Interviewer: The target is a putative pterin-4-alpha-carbinolamine dehydratase from Streptomyces: MPAAPLSQQEIEDHLGELPGWSLEGDRITCTYRLHSHFAALGLTAHVAAIQDELNHHSDLTLGYNTVSLSVNTHDAGGVVTENDLRLAARVTAIADGHGVR

The starting antibody Fv, numbered sequentially along each chain, is: VH: EVQLVQSGAEVKKPGSSVKVSCKASGGTFSKSVFSWVRQAPGQGLEWMGGILLINGTTNYAQKFQGRVTITADESTSTAYMELSSLRSEDTAVYYCARVLIDSISDRSYSWGQGTLVTVSS VL: NFMLTQPHSVSESPGKTVTISCTRSSGSIARKSIYWYQQRPGSAPTTVIYRGSNRPSGVPDRFSGSIDSSSNSASLTISGLKTEDEADYYCQSSLLIEAIMVFGGGTKLTVL

Predicted starting complex, target first:
Amino acid sequence: MPAAPLSQQEIEDHLGELPGWSLEGDRITCTYRLHSHFAALGLTAHVAAIQDELNHHSDLTLGYNTVSLSVNTHDAGGVVTENDLRLAARVTAIADGHGVR
Amino acid sequence: EVQLVQSGAEVKKPGSSVKVSCKASGGTFSKSVFSWVRQAPGQGLEWMGGILLINGTTNYAQKFQGRVTITADESTSTAYMELSSLRSEDTAVYYCARVLIDSISDRSYSWGQGTLVTVSS
Amino acid sequence: NFMLTQPHSVSESPGKTVTISCTRSSGSIARKSIYWYQQRPGSAPTTVIYRGSNRPSGVPDRFSGSIDSSSNSASLTISGLKTEDEADYYCQSSLLIEAIMVFGGGTKLTVL
């Protein structure tokens, strides 16, 4: 079942609990920096596993020492929903264990 | 003004269950996050679990996973916490706390008055 | 998972200022996740700070909250200290989208 769109204020309220996440247009985004390419690959793999578990996927980009996510909910008309915030919360919970800066 | 009124004190035997209620007034009930927090005599606040009513998301502290169930009934504006397999160390005051996530509320938690549950043989 | 560490106790004289710290053990502290509660003996907790620095209606402006990212900590500051401020104080980190709370161990404030 598709989640309902959230108002900008609802989104910003939840993002205030998620360090490094911001609202950019109709998507939420975060970029993590790591000490090496291999550490960035490790975080990327973990995020991919979370996305498969949730059946909710971002535009996930591995840079040379960065991992970037950009996500919204296509089924809801390409806007931010609670599903996007839950992904962000799950990623936030594991990012520190990978050594993000 | 948001108010939370909890059910009365209970005395329970080990191995039994207790179900504490928390009736909310004020605000839009379906926009609630309810949390259950207990405090054993002389101890600090211990989170047990919570429920986000907009989608029914529940989470429980690992210590209570398998023994605690948190539910809510919109028709009566009441949240519930049920703790099973009671032990003497479950003797505590049990609090409900609620925050509204809508755009017009301050995001301050309101607290119920507490419910003393005593577990003794 | 993370812990919030508070000093076990603090004390200060009436009229002075006290600061109670709350340090997050891992992961970055989020400005809008932190709440502070006051609990007097025999009473339910009451919220004195929500979402880092906001005061609920009825809480005096001598209570203030702040976040220091460099030390990964939150602080509750009480100025113009009164004897009625003697209580236990808890910090708490909230993640509302998951309905999760993490509490600090509490700080006993004595007003001497």

Designer: Every structure and outcome here is a computed prediction, untested by experiment.

Interviewer: The first candidate has VL S26H and A30N in CDR-L1. Ser26 grazes target Asp96, and Ala30 rests against target Glu17 and Pro19. Does the pair weaken or strengthen association?

Designer: It is predicted to weaken it greatly. No reliable pose emerges. Asparagine may crowd alanine's spot, but neither mutation is isolated.

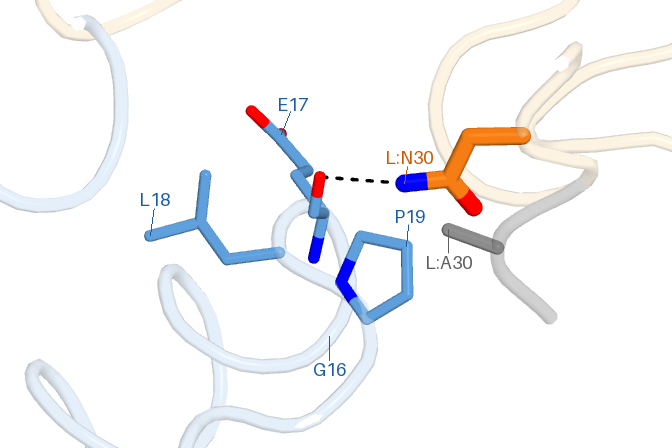
VL A30N near target Gly16 to Pro19, with the old side chain gray, the new one orange and target residues blue. Here and below, any dashes link polar atoms that lie close in one sampled model; only those that persist from model to model count as bonds in the text.

Interviewer: VL Glu98 in CDR-L3 forms a salt bridge with target Arg86. Would you expect E98M to help engagement?

Designer: No, predicted engagement seems unaffected. Methionine lies against target Ala89, perhaps offsetting the lost bridge with nonpolar contact.

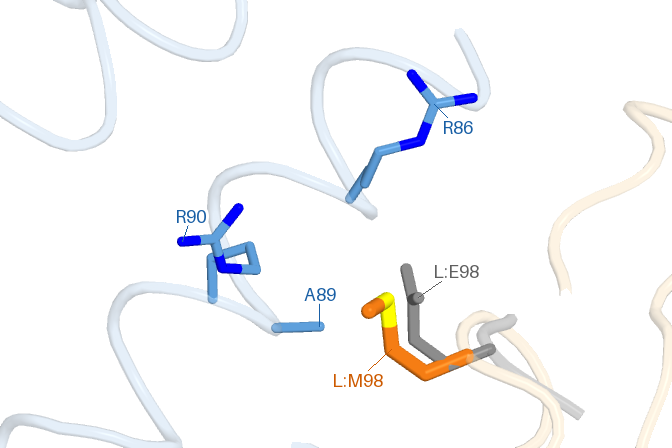
VL E98M with target Arg86, Ala89 and Arg90.

Interviewer: VL A30E alone replaces the alanine against target Glu17 and Pro19. Should it bind worse than the baseline?

Designer: Yes, far worse in the prediction, with no dependable pose. Glutamate is probably too large here, and target Glu17 may repel it.

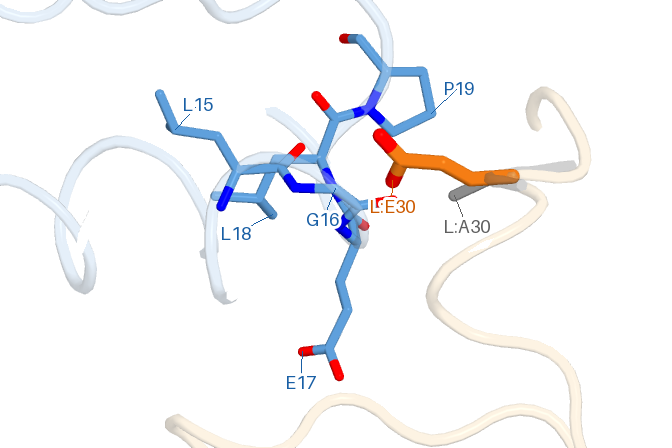
VL A30E laid onto the earlier pose, beside target Leu15 to Pro19.

Interviewer: VH Asn55 in CDR-H2 touches and hydrogen-bonds to target Glu82, while VH Arg107 in CDR-H3 salt-bridges target Asp13. Is N55S with R107S worse at binding?

Designer: No, it is predicted to be far better and becomes the baseline. Yet VH Ser55 only brushes Glu82, VH Ser107 has no steady partner, and VL Arg51 loses its bridge to Asp13. These contacts don't explain the gain.

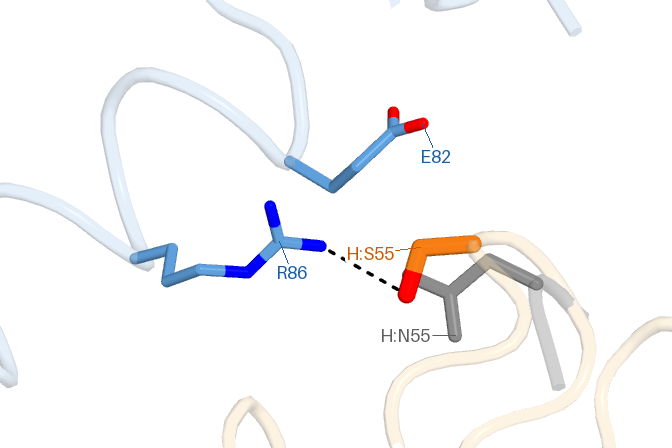
VH N55S with target Glu82 and Arg86.

Interviewer: VL Leu96 in CDR-L3 lies against target Glu17 and hydrogen-bonds to it through the backbone. Summarise the consequence of L96S.

Designer: Sharply reduced predicted binding. Serine keeps the backbone bond and trades the packing for another hydrogen bond to Glu17. In this baseline, leucine's nonpolar bulk seems more valuable.

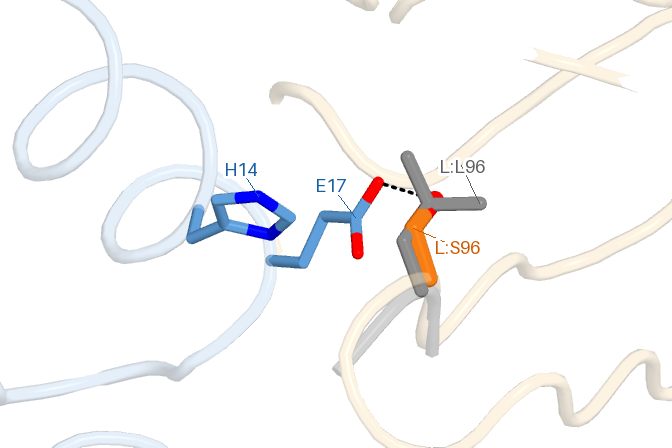
VL L96S with target His14 and Glu17.

Interviewer: Suppose that leucine on target Glu17 gets VL L96N instead. An upgrade?

Designer: No, a large predicted downgrade. Asparagine keeps both contacts and adds a hydrogen bond, so contacts alone don't explain it. Stripping water from a polar group may cost more than the bond repays.

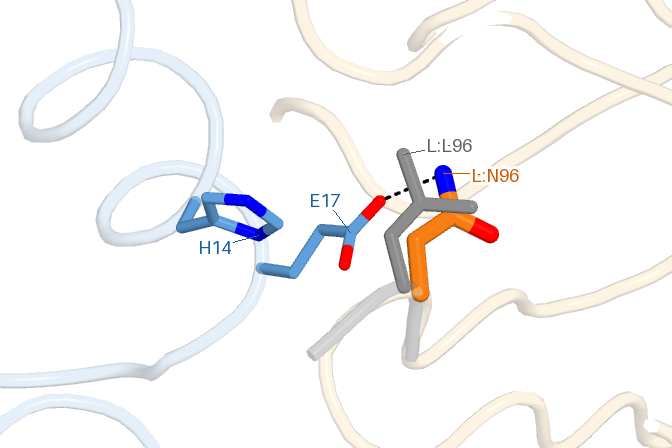
VL L96N with target His14 and Glu17.

Interviewer: VH Ser107 has no steady contact, and VL Ser28 in CDR-L1 touches target Pro19. Do S107K and S28R together weaken or strengthen association?

Designer: They strengthen it in the model, and both carry forward. VH Lys107 lies against target Asp13 in a salt bridge, while VL Arg28 still meets Pro19. Positive charge plausibly suits this acidic surface, though the credit can't be divided.

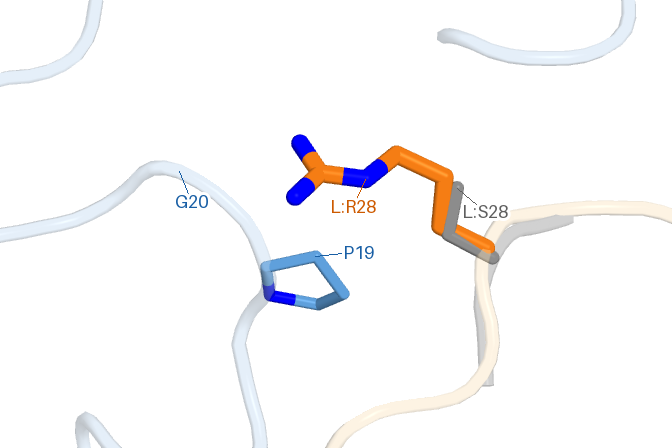
VL S28R with target Pro19 and Gly20.

Interviewer: In CDR-L3, VL Leu96 contacts target Glu17, and VL Ile97 nestles against target His14, Glu82 and Leu85. Would L96Y with I97L help?

Designer: No, it is expected to hinder engagement severely. Both new residues touch His14, but VL Leu97 leaves Glu82 and Leu85 for target Ala89. VL gains contacts elsewhere while VH loses some with target Gln9, Glu10 and Glu82, suggesting that the new shapes unsettle the fit.

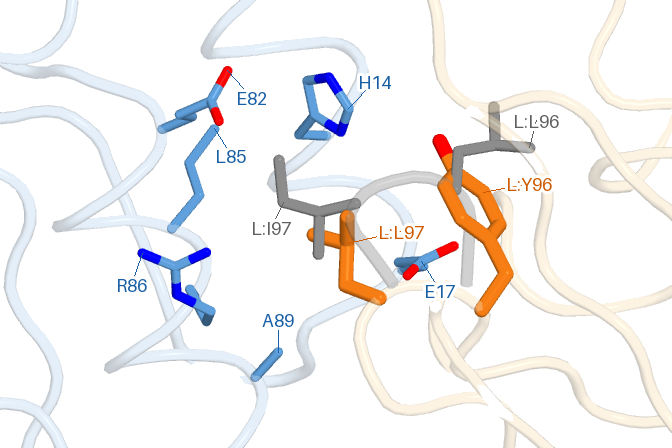
VL L96Y and I97L with target His14, Glu17, Glu82, Leu85 and Ala89.

Interviewer: VH Ile54 in CDR-H2 leans on target Glu82. Should I54T bind worse than the baseline?

Designer: No, it is predicted to bind better, and it becomes the baseline. Threonine hydrogen-bonds to Glu82, and a hydroxyl probably suits that carboxylate better than a hydrocarbon does.

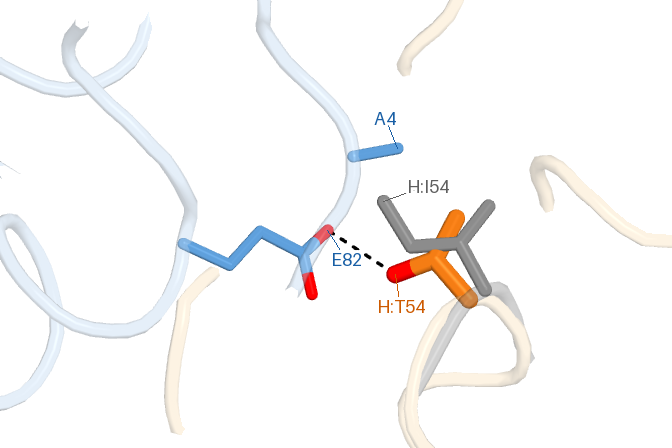
VH I54T with target Ala4 and Glu82.

Interviewer: VH Ile101 in CDR-H3 skims target Glu10, His14 and Glu82, and VL Ser94 in CDR-L3 hydrogen-bonds to target Glu17. Is I101T with S94H worse?

Designer: Yes, far worse as modelled. Threonine's contacts stay faint, and histidine keeps the bond. VH Ser55 switches its hydrogen bond from target Arg86 to Glu82, and CDR-H3 loses packing against target Gln9 and Asp13. Either mutation could be disturbing its neighbours.

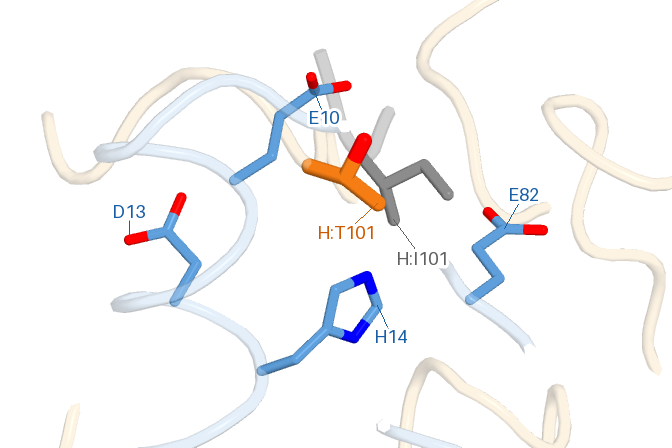
VH I101T with target Glu10, Asp13, His14 and Glu82.

Interviewer: VH Thr54 bonds to target Glu82, and VL Lys32 in CDR-L1 meets target Gly16 with a backbone-to-backbone hydrogen bond. Would T54I plus K32Y be an upgrade?

Designer: No, a steep predicted downgrade, without a trustworthy pose. Giving up the favourable threonine probably contributes, so tyrosine's share is unclear.

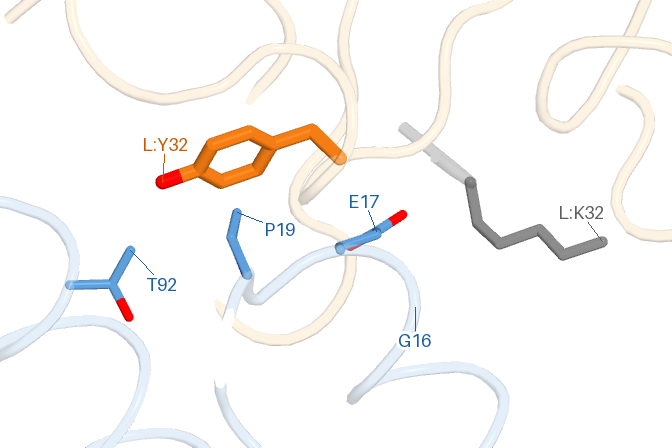
VL K32Y laid onto the earlier pose, with target Gly16, Glu17, Pro19 and Thr92.

Interviewer: VL Leu96 still rests on target Glu17. On the present baseline, does L96S weaken or strengthen association?

Designer: Neither, by prediction, so leucine stays. Serine again bonds to Glu17 through backbone and side chain, while VL Ser94 loses its bond there. The earlier penalty apparently depends on the surrounding sequence, though the contacts don't show how.

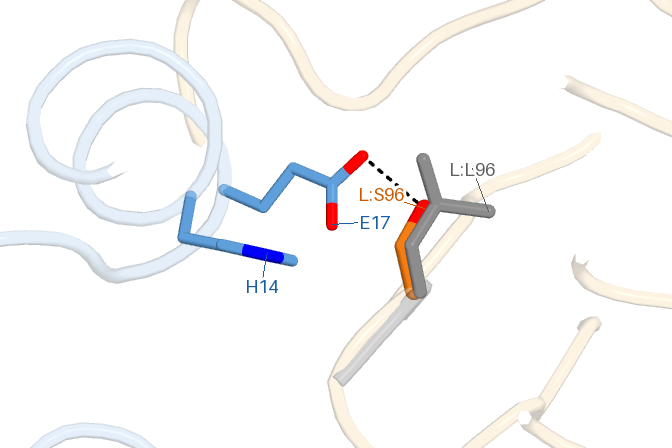
VL L96S beside target His14 and Glu17.

Interviewer: VH Asp102 in CDR-H3 lightly touches target Glu10 and Asp13. Would you expect D102G to help?

Designer: No, modelled engagement is about the same. Glycine's backbone bonds to Asp13, and packing grows around target Glu10 and His14, but VH loses contacts with target Arg86 and Gln9. The changes may cancel.

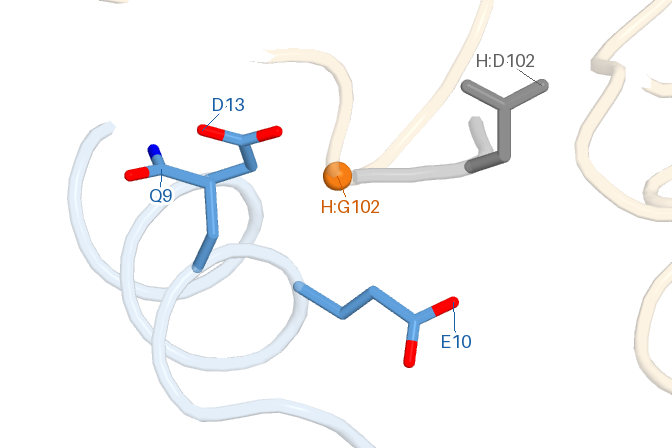
VH D102G with target Gln9, Glu10 and Asp13.

Interviewer: VH Leu52 in CDR-H2 just reaches target Glu82, and the backbone of VL Gly27 in CDR-L1 bonds to target Asp96. Should L52Y with G27R bind worse?

Designer: Yes, it is predicted to fall below the baseline. Tyrosine hydrogen-bonds to target His14 and Glu82, and arginine to the backbone of target Ala93. The lost Asp96 bond or the added bulk may outweigh these gains.

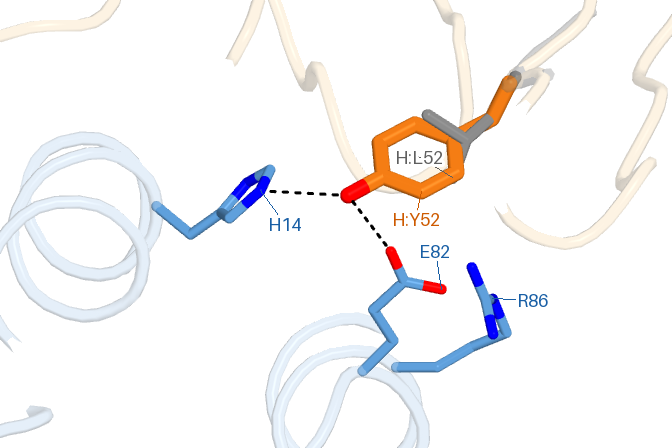
VH L52Y with target His14, Glu82 and Arg86.

Interviewer: VH Ile104 in CDR-H3 makes no lasting target contact. Is the I104S candidate worse?

Designer: No, its predicted binding is equivalent. Serine finds no partner either, so this side chain probably contributes little.

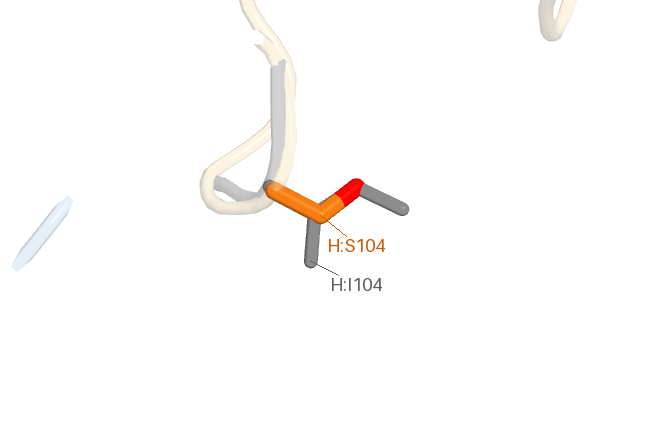
VH I104S, with no target residue close enough to draw.

Interviewer: VH L52R and VL S94K replace the leucine grazing target Glu82 and the serine bonded to target Glu17. What is the consequence?

Designer: Greatly reduced predicted binding, in a different pose. Arginine salt-bridges target Glu10, while lysine holds no steady contact. These long side chains may not fit the original arrangement, despite their complementary charge.

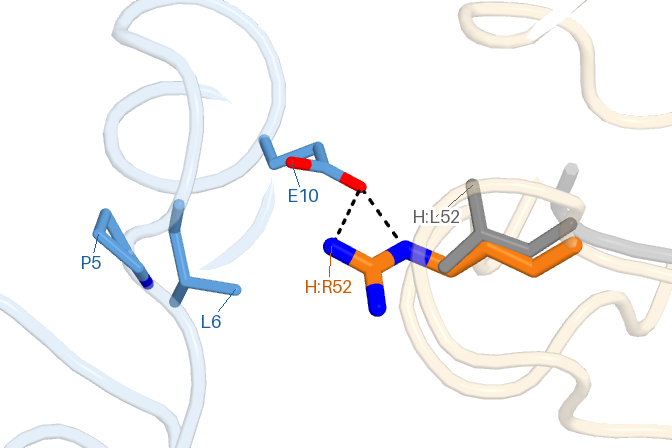
VH L52R with target Pro5, Leu6 and Glu10, the old binder laid onto the new pose.

Interviewer: VH Ser103 in CDR-H3 sits against target Gln9. Would swapping in S103G be an upgrade?

Designer: No, the prediction is more of a wash. Glycine brushes target Gln9, Glu10 and Asp13, and VL Arg51 loses a salt bridge to target Glu17. Serine's packing seems dispensable.

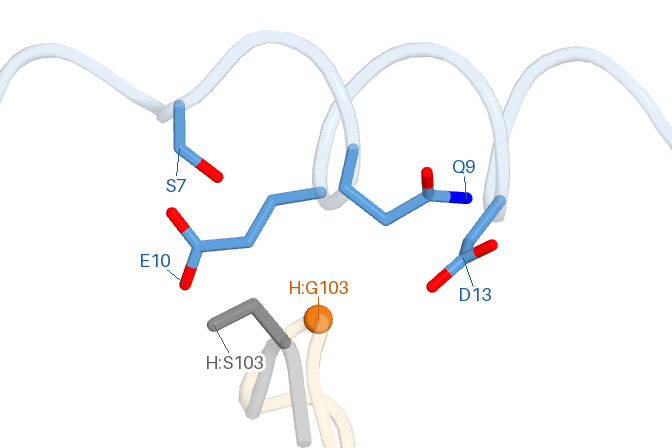
VH S103G with target Ser7, Gln9, Glu10 and Asp13.

Interviewer: Which candidate ranks best overall?

Designer: The one carrying VH I54T, N55S and R107K with VL S28R, relative to the start. It is predicted to bind far better than the start, with a confidently modelled interface: VH: EVQLVQSGAEVKKPGSSVKVSCKASGGTFSKSVFSWVRQAPGQGLEWMGGILLTSGTTNYAQKFQGRVTITADESTSTAYMELSSLRSEDTAVYYCARVLIDSISDKSYSWGQGTLVTVSS VL: NFMLTQPHSVSESPGKTVTISCTRSSGRIARKSIYWYQQRPGSAPTTVIYRGSNRPSGVPDRFSGSIDSSSNSASLTISGLKTEDEADYYCQSSLLIEAIMVFGGGTKLTVL

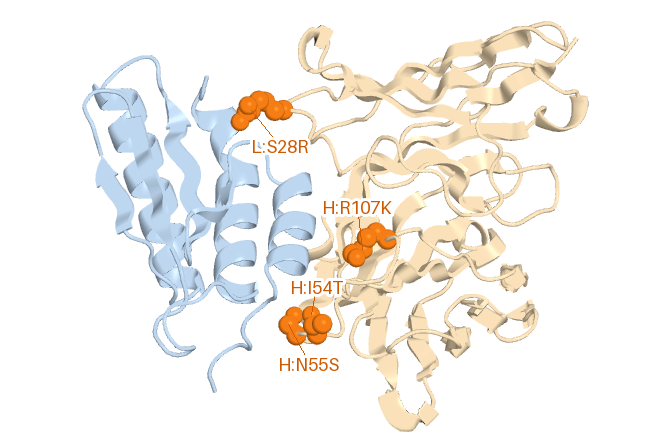
The final complex, with the target pale blue, the binder pale orange and side chains that differ from the start as orange spheres.

Interviewer: What does this target want from a binder?

Designer: The predictions favour positive side chains along its acidic helix, with VH Lys31, VH Lys107 and VL Arg51 facing target Glu10, Asp13 and Glu17 respectively. They also favour small hydroxyl residues: VH Thr54 at target Glu82, VH Ser55 and Thr57 at target Arg86, and VL Ser94 at target Glu17. Nonpolar packing comes from VL Leu95, Leu96 and Ile97, against target Ala89, Glu17, His14 and Leu85, although the need for Leu96 depends on context. The backbones of VL Gly27 and Lys32 hold target Asp96 and Gly16.

VL 98 and VH 102 to 104 tolerate the mutations tried. The predictions argue against enlarging VL Ala30, especially with an acid. They also disfavour bulk at VH 52, VL 27 and VL 94, though that evidence comes only from paired mutations.